# Designing a minibinder against a DUF1858 domain-containing protein

The target was a bacterial DUF1858 domain-containing protein.

Target sequence: MEQIKIQKDILIEDLVERYPDAIPWLSERGIVCLACGEPAWGTLEELARKKGIENIDELVNQLSEYLTKVAKGEIAKTQKKPEDTIYLEIKPDDEKDNNKRS

Starting binder: SPKLRISLEEAAGMMPRDIARMMTRFVRANPNMTARQLKRVYFGFRRILMAYVDRHGEGARRELRDAYRVLMRTRRRVERLEQ

A model of the two together, with the target as the first chain:
């Protein structure tokens, strides 16, 4: 099993697709990868900077170590890998949130 | 409303022009998408195109030129709707 090495300029959309266990790990550190159920725009570095992370290189190294342990089975996986099937359907009632009804 | 359902393996086996046509037909069939809906469409399309490139190599981007035009047009629409 090779070590996982995350680059700080990885796009969030790629990170969550390849390494879904990164999502809760980063959330615990204030970095939210999903906005309204979809990947946030931008890179990990950009999101980390918005949250005031002082040492982004250290964050990335810690994330890499964590994901490597998950991949080796030393830490239990908690996230399923992304679905390999794309399903898109636009329903008329998807607009109900704009109506302000609860 | 038309649906789009395709596995990434199926998408990687399609002809590039058919990928672009599929994307265009879906967008044309759904002209009044909200920003959130259109963003979901953008990321779905992006995964389709990346699956094709992953199978066929980076040179395949040339064959997907029309599909990438649809993708980028979709992204620009999302950006306009989010302003």
């Amino acid at each position: 099993m090779e070590q996982i090495k995350i680059q700080k300029d990885i796009l969030i959309e790629d990170l969550v697709e390849r390494y879904p266990d990164a999502i809760p790990w980063l959330s615990e550190r204030g970095i939210v990868c999903l906005a309204c159920g979809e990947p946030a725009w931008g890179t990990l570095e950009e999101l980390a900077r918005k949250k005031g992370i002082e040492n982004i290189d250290e964050l990335v190294n810690q994330l890499s170590e964590y994901l490597t342990k998950v991949a080796k089975g030393e830490i239990a996986k908690t996230q399923k890998k992304p679905e390999d099937t794309i399903y898109l359907e636009i329903k008329p009632d998807d607009e109900k949130d704009n109506n302000k009804r609860s | 409303s038309p649906k789009l359902r395709i596995s990434l393996e199926e998408a990687a086996g399609m002809m590039p022009r058919d990928i672009a046509r599929m994307m265009t037909r879906f967008v044309r069939a759904n002209p009044n998408m909200t920003a959130r809906q259109l963003k979901r469409v953008y990321f779905g399309f992006r995964r389709i195109l990346m699956a094709y490139v992953d199978r066929h190599g980076e040179g395949a981007r040339r064959e997907l030129r029309d599909a990438y035009r649809v993708l980028m047009r979709t992204r620009r629409r999302v950006e306009r709707l989010e302003q």

All structures and binding outcomes here were predicted by computation rather than measured.

## Step 1: Ile6Val, Thr74Ile and Glu82Leu

Ile6, in the binder's strand, paired its backbone with target Ile86. In binder helix 4, Thr74 had no steady target contact, and Glu82 hydrogen-bonded to target Trp41.

The variant was predicted to bind better and became the current lead. Val6 kept the pairing, Ile74 found no steady partner, and Leu82 rested against target Trp41. Binder Glu79 now packed against and hydrogen-bonded to that tryptophan, and binder Tyr42 reached target Glu13, although binder Arg40 lost its bond to the backbone of target Glu89. Better coverage of the indole ring may have helped, but no replacement was tested alone.

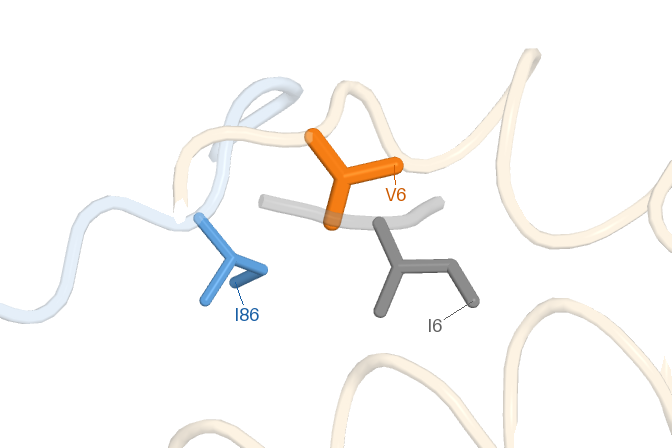
Ile6Val beside target Ile86, with the old side chain gray, the new one orange and the target blue. Dashes in these pictures mark polar contacts in a single prediction; the description keeps to bonds found in a majority of the models.

## Step 2: Leu8Asn and Arg75Leu

Leu8, in binder helix 1, made a backbone hydrogen bond with target Asp84 and lay against Asp84 and Ile86. Arg75, in helix 4, formed a salt bridge with target Glu13 and touched target Trp41.

This pair came out far behind in the prediction. The binder could not be placed reliably, possibly because it had given up both nonpolar packing and a charge pair.

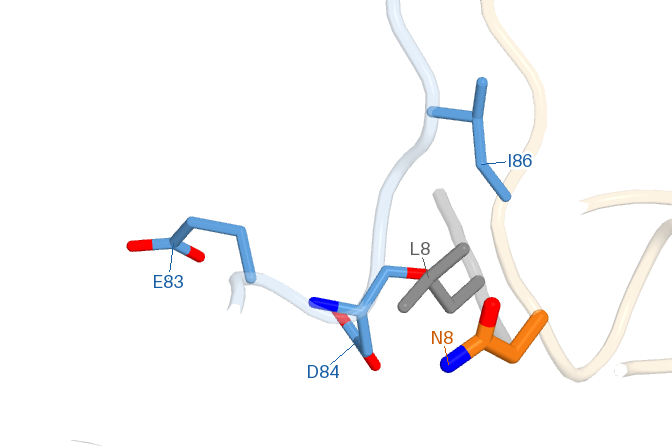
Leu8Asn with target Glu83, Asp84 and Ile86.

## Step 3: Val6Ala, Lys39Glu and Ile48Val

Binder Val6 paired with the backbone of target Ile86. In binder helix 3, Lys39 leaned on target Trp41 and Ile48 on target Ile86.

Predicted binding was much worse, and the docking was uncertain. Smaller side chains may have loosened the fit around target Ile86, while glutamate brought negative charge toward an acidic surface.

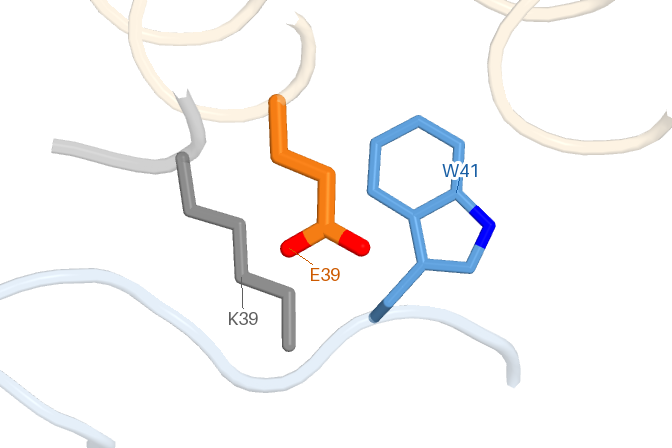
Lys39Glu beside target Trp41.

## Step 4: Phe43Leu and Met50Phe

Both positions lay in binder helix 3. Phe43 nestled against target Glu13, Pro39 and Trp41, whereas Met50 only grazed target Glu17.

The replacements were predicted to be strongly deleterious, and no dependable complex emerged. Branched leucine perhaps fitted the ring's site poorly, or the new phenylalanine was ill suited to its charged neighbor.

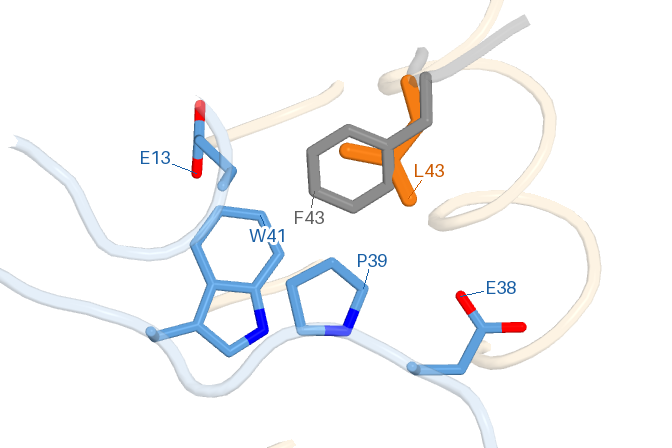
Phe43Leu among target Glu13, Glu38, Pro39 and Trp41.

## Step 5: Asn30Tyr, Arg40Asn and Arg75His

Asn30, in a binder loop, touched target Ile90, and Arg40, in helix 3, lay along target Glu38. Binder Arg75 paired its charge with target Glu13 and contacted target Trp41.

The variant fell far behind the current lead in the prediction. Its contacts could not be assigned, but losing long, positive side chains beside target glutamates was a plausible cause.

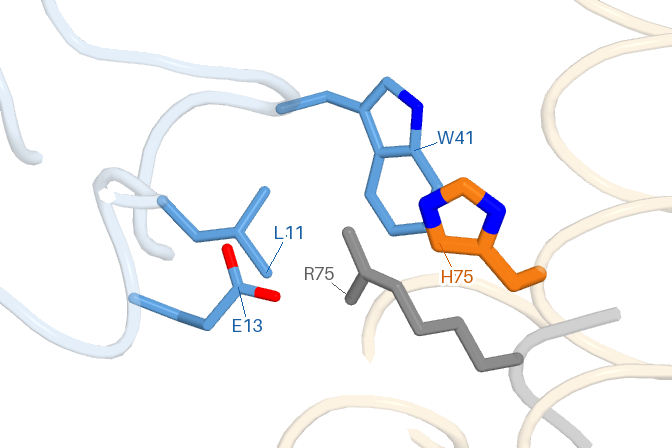
Arg75His with target Leu11, Glu13 and Trp41.

## Step 6: Ser7Tyr and Phe45Val

Ser7, in the binder's strand, brushed target Asp84 and Thr85. Phe45, in helix 3, sat against target Leu88.

The combination was predicted to be neutral and was not carried forward. Neither new residue held a steady target contact, and the binder docked differently, so the tie did not show that Phe45 was dispensable in the original arrangement.

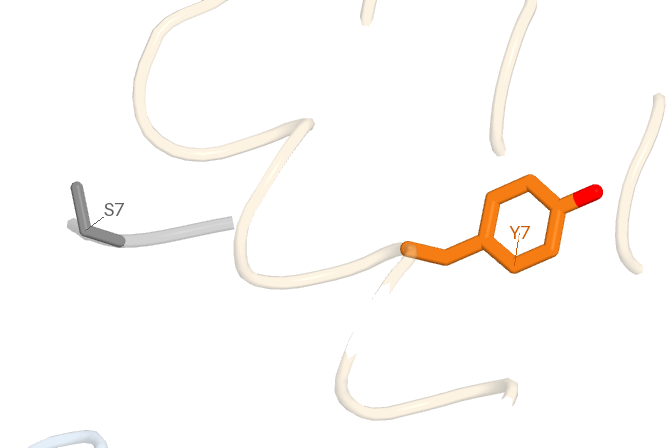
Ser7Tyr, with the old binder laid onto the new pose and no target residue near enough to draw.

## Step 7: Pro2His and Met50Arg

Pro2, in the binder's N-terminal loop, made only glancing contact with target Leu88, as binder Met50 did with target Glu17.

This design came out ahead in the prediction and became the current lead. His2 formed a backbone hydrogen bond with target Ile90, and Arg50 lay against target Glu17 in a salt bridge. Binder Arg46 also paired with that glutamate, binder Val41 met target Leu88, and binder Lys3 lost contact with target Tyr87.

Either replacement could have helped: removing proline made a backbone NH available, and arginine complemented an acidic patch.

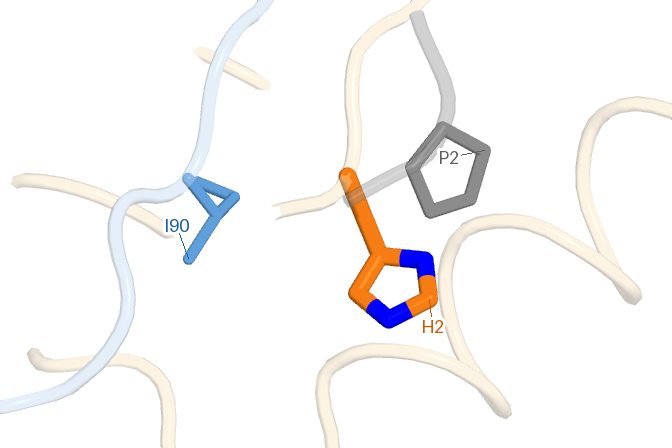
Pro2His beside target Ile90.

## Step 8: Leu8Gln and Val78Tyr

Binder Leu8 lay against target Asp84 and Ile86, while Val78, in helix 4, touched target Trp41.

The variant was predicted to bind much worse and had no trustworthy placement. Glutamine may have been too polar for the leucine's site, or tyrosine too bulky beside the tryptophan.

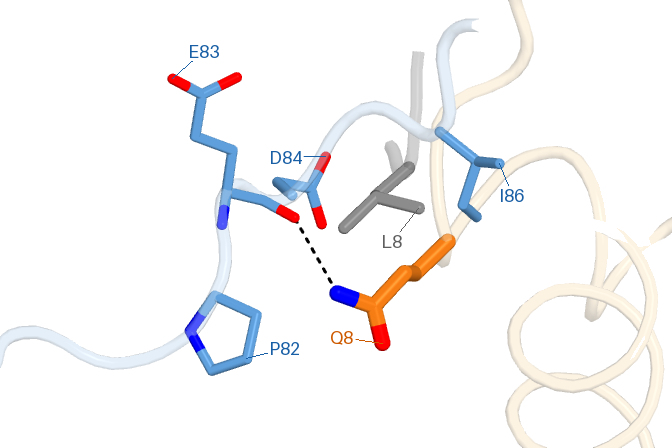
Leu8Gln with target Pro82, Glu83, Asp84 and Ile86.

## Step 9: Leu8Tyr and Arg75Phe

Aromatic rings replaced binder Leu8, which touched target Asp84 and Ile86, and binder Arg75, which contacted target Leu11 and Trp41 and formed a salt bridge with target Glu13.

The prediction put this pair far behind, leaving the geometry unresolved. Phenylalanine could not preserve the salt bridge, and tyrosine may have crowded position 8.

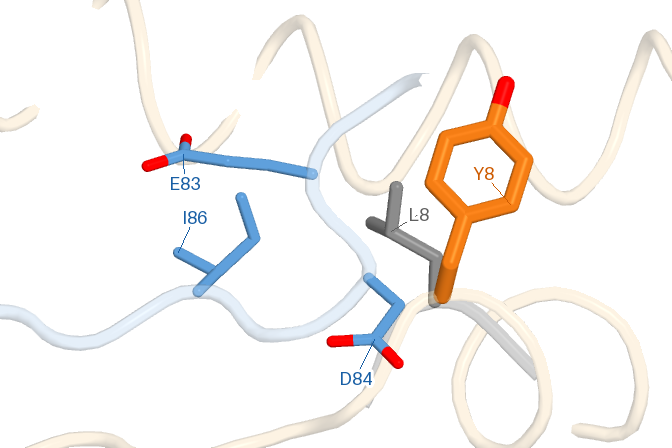
Leu8Tyr with target Glu83, Asp84 and Ile86, the variant laid onto the earlier design's pose.

## Step 10: Tyr42Leu, Arg50Lys and Leu82Arg

Tyr42, in binder helix 3, hydrogen-bonded to target Glu13 and packed against it and target Trp41. Binder Arg50 paired with target Glu17, and binder Leu82 rested on the tryptophan.

Together these were predicted to be highly deleterious. With no reliable complex to inspect, the likeliest reason was disruption around target Glu13 and Trp41, although lysine, despite keeping the charge, might also have substituted poorly for arginine.

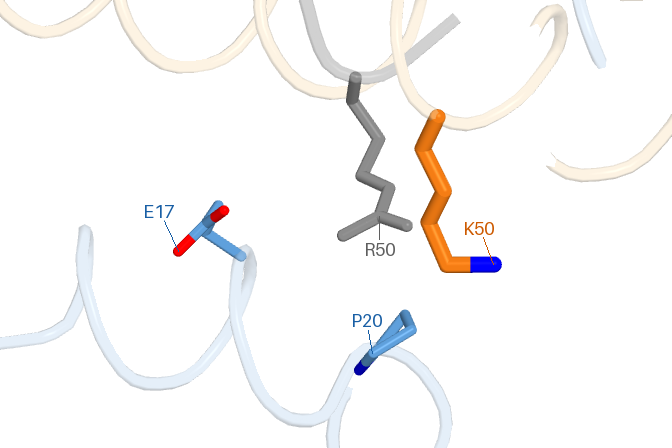
Arg50Lys with target Glu17 and Pro20.

## Step 11: Ser7Thr and Phe43Met

Binder Ser7 lightly touched target Asp84 and Thr85. Binder Phe43 sat among target Glu13, Glu38, Pro39 and Trp41.

The pair was predicted to be beneficial, and both replacements entered the current lead. Thr7 remained a marginal contact, and Met43 packed against only target Glu13 and Pro39. However, binder Arg36 and Lys39 now reached target Glu38, the lysine forming a salt bridge.

Flexible, unbranched methionine may have let helix 3 settle in a way the leucine of step 4 could not, while threonine may have favored the strand conformation. Different accompanying replacements prevented a direct comparison of the two steps.

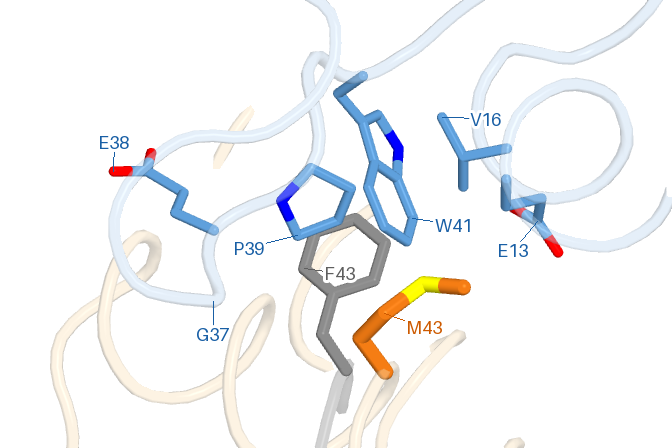
Phe43Met among target Glu13, Val16, Gly37, Glu38, Pro39 and Trp41.

## Step 12: His2Phe and Arg46Tyr

Binder His2 bonded through its backbone to target Ile90. Arg46, in helix 3, formed salt bridges with target Glu13, Asp14 and Glu17.

This variant was predicted to bind far worse, with no clear docking arrangement. Phenylalanine could in principle keep a backbone bond, so removing positive charge from the acidic cluster seemed the more probable cause.

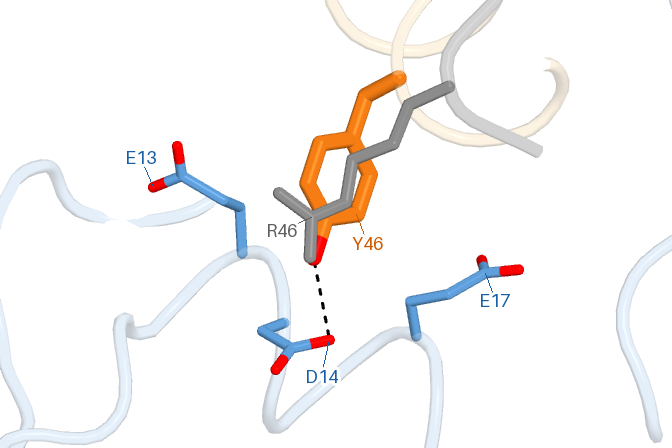
Arg46Tyr with target Glu13, Asp14 and Glu17.

## Step 13: Arg36Lys and Lys39His

In binder helix 3, Arg36 lay against target Glu38. Binder Lys39 formed a salt bridge with the same glutamate and touched target Pro39 and Trp41.

The design came out a long way behind in the prediction, and its interface was undefined. Histidine, short and mostly uncharged at neutral pH, probably could not sustain the salt bridge, and lysine offered less reach than arginine.

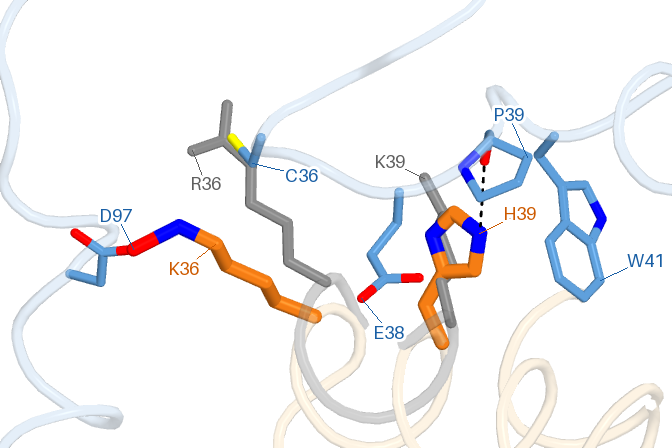
Lys39His and Arg36Lys with target Cys36, Glu38, Pro39, Trp41 and Asp97.

## Step 14: Arg5Leu and Gln37Leu

Arg5, in the binder's strand, stretched across target Thr85 and Tyr87. Gln37, in helix 3, touched target Ile90 and hydrogen-bonded to the backbone of target Lys91.

A strongly deleterious effect was predicted, and the binder's position was uncertain. Leucine side chains could not form hydrogen bonds and may have been too short to reproduce the packing.

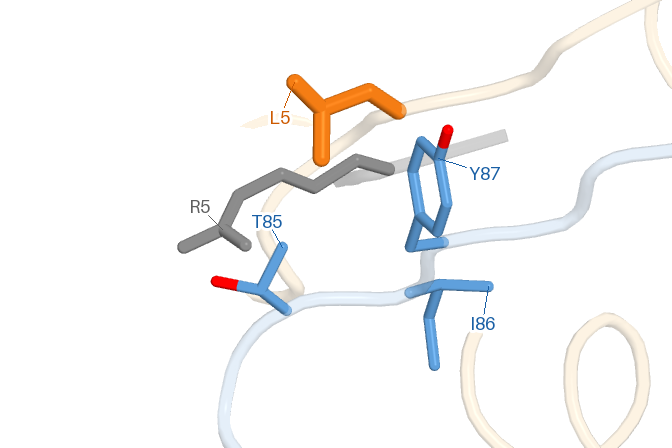
Arg5Leu with target Thr85, Ile86 and Tyr87.

## Step 15: Met15Ser and Arg47Met

Met15, in a binder loop, had no lasting target contact. Arg47, in helix 3, hydrogen-bonded to the backbone of target Glu83 and touched target Ile86.

The variant was predicted to bind better and became the current lead. Met47 gave up the hydrogen bond but packed against target Glu17 and Ile86, while Ser15 had no steady partner. Packing may have mattered more than charge at position 47, though an indirect contribution from serine could not be excluded.

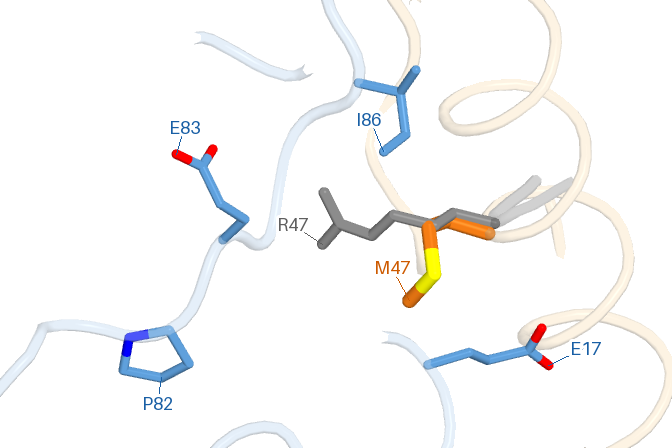
Arg47Met with target Glu17, Pro82, Glu83 and Ile86.

## Step 16: Leu8Asp and Arg50Tyr

Binder Leu8 rested against target Asp84 and Ile86, and binder Arg50 held its salt bridge with target Glu17.

Binding was predicted to be much worse, and no credible complex resulted. The new aspartate may have been repelled by target Asp84, and tyrosine lacked arginine's charge.

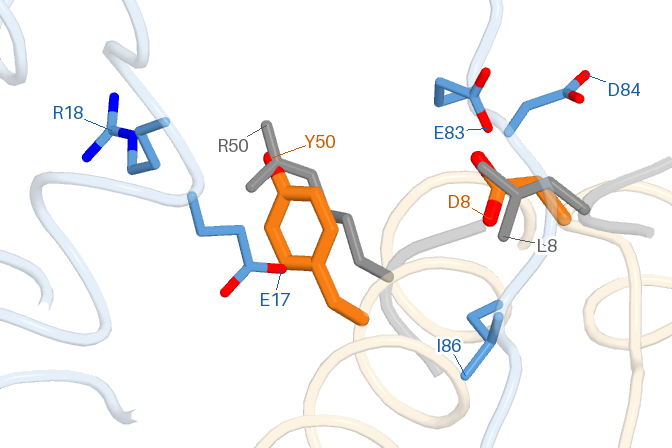
Leu8Asp and Arg50Tyr with target Glu17, Arg18, Glu83, Asp84 and Ile86.

## The resulting design

The best design was that of step 15, predicted to bind far better than the start. It carried Pro2His, Ile6Val, Ser7Thr, Met15Ser, Phe43Met, Arg47Met, Met50Arg, Thr74Ile and Glu82Leu.

Final sequence: SHKLRVTLEEAAGMSPRDIARMMTRFVRANPNMTARQLKRVYMGFRMILRAYVDRHGEGARRELRDAYRVLMRIRRRVERLLQ

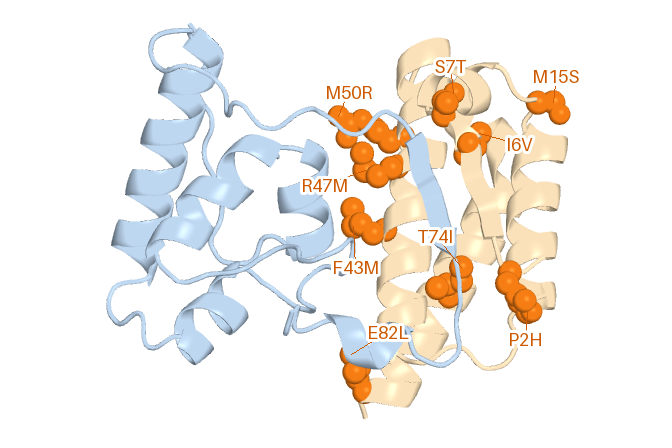
The final complex, with the target pale blue, the binder pale orange and side chains differing from the start as orange spheres.

## What this target wanted from a binder

The predictions favored backbone pairing of binder positions 2, 4, 6 and 8 with target Ile90, Leu88, Ile86 and Asp84. Binder Leu8, Phe26, Met33, Phe45, Met47 and Ile48 supplied nonpolar cover for this stretch, supported by Arg5 and Gln37.

They also favored long, positive side chains facing the target's acids: binder Arg46, Arg50 and Arg75 at the target cluster of Glu13, Asp14 and Glu17, and binder Arg36, Lys39 and Arg40 at target Glu38. Methionine suited binder positions 43 and 47. Around target Trp41, the preferred design combined packing from Tyr42, Val78 and Leu82 with a hydrogen bond from Glu79.

The predictions argued against removing those positive charges, exchanging binder Leu8 for a polar, acidic or aromatic residue, and putting bulky or positive groups at binder positions 78 and 82, respectively. Because replacements always came in combination, each of these preferences remained an inference.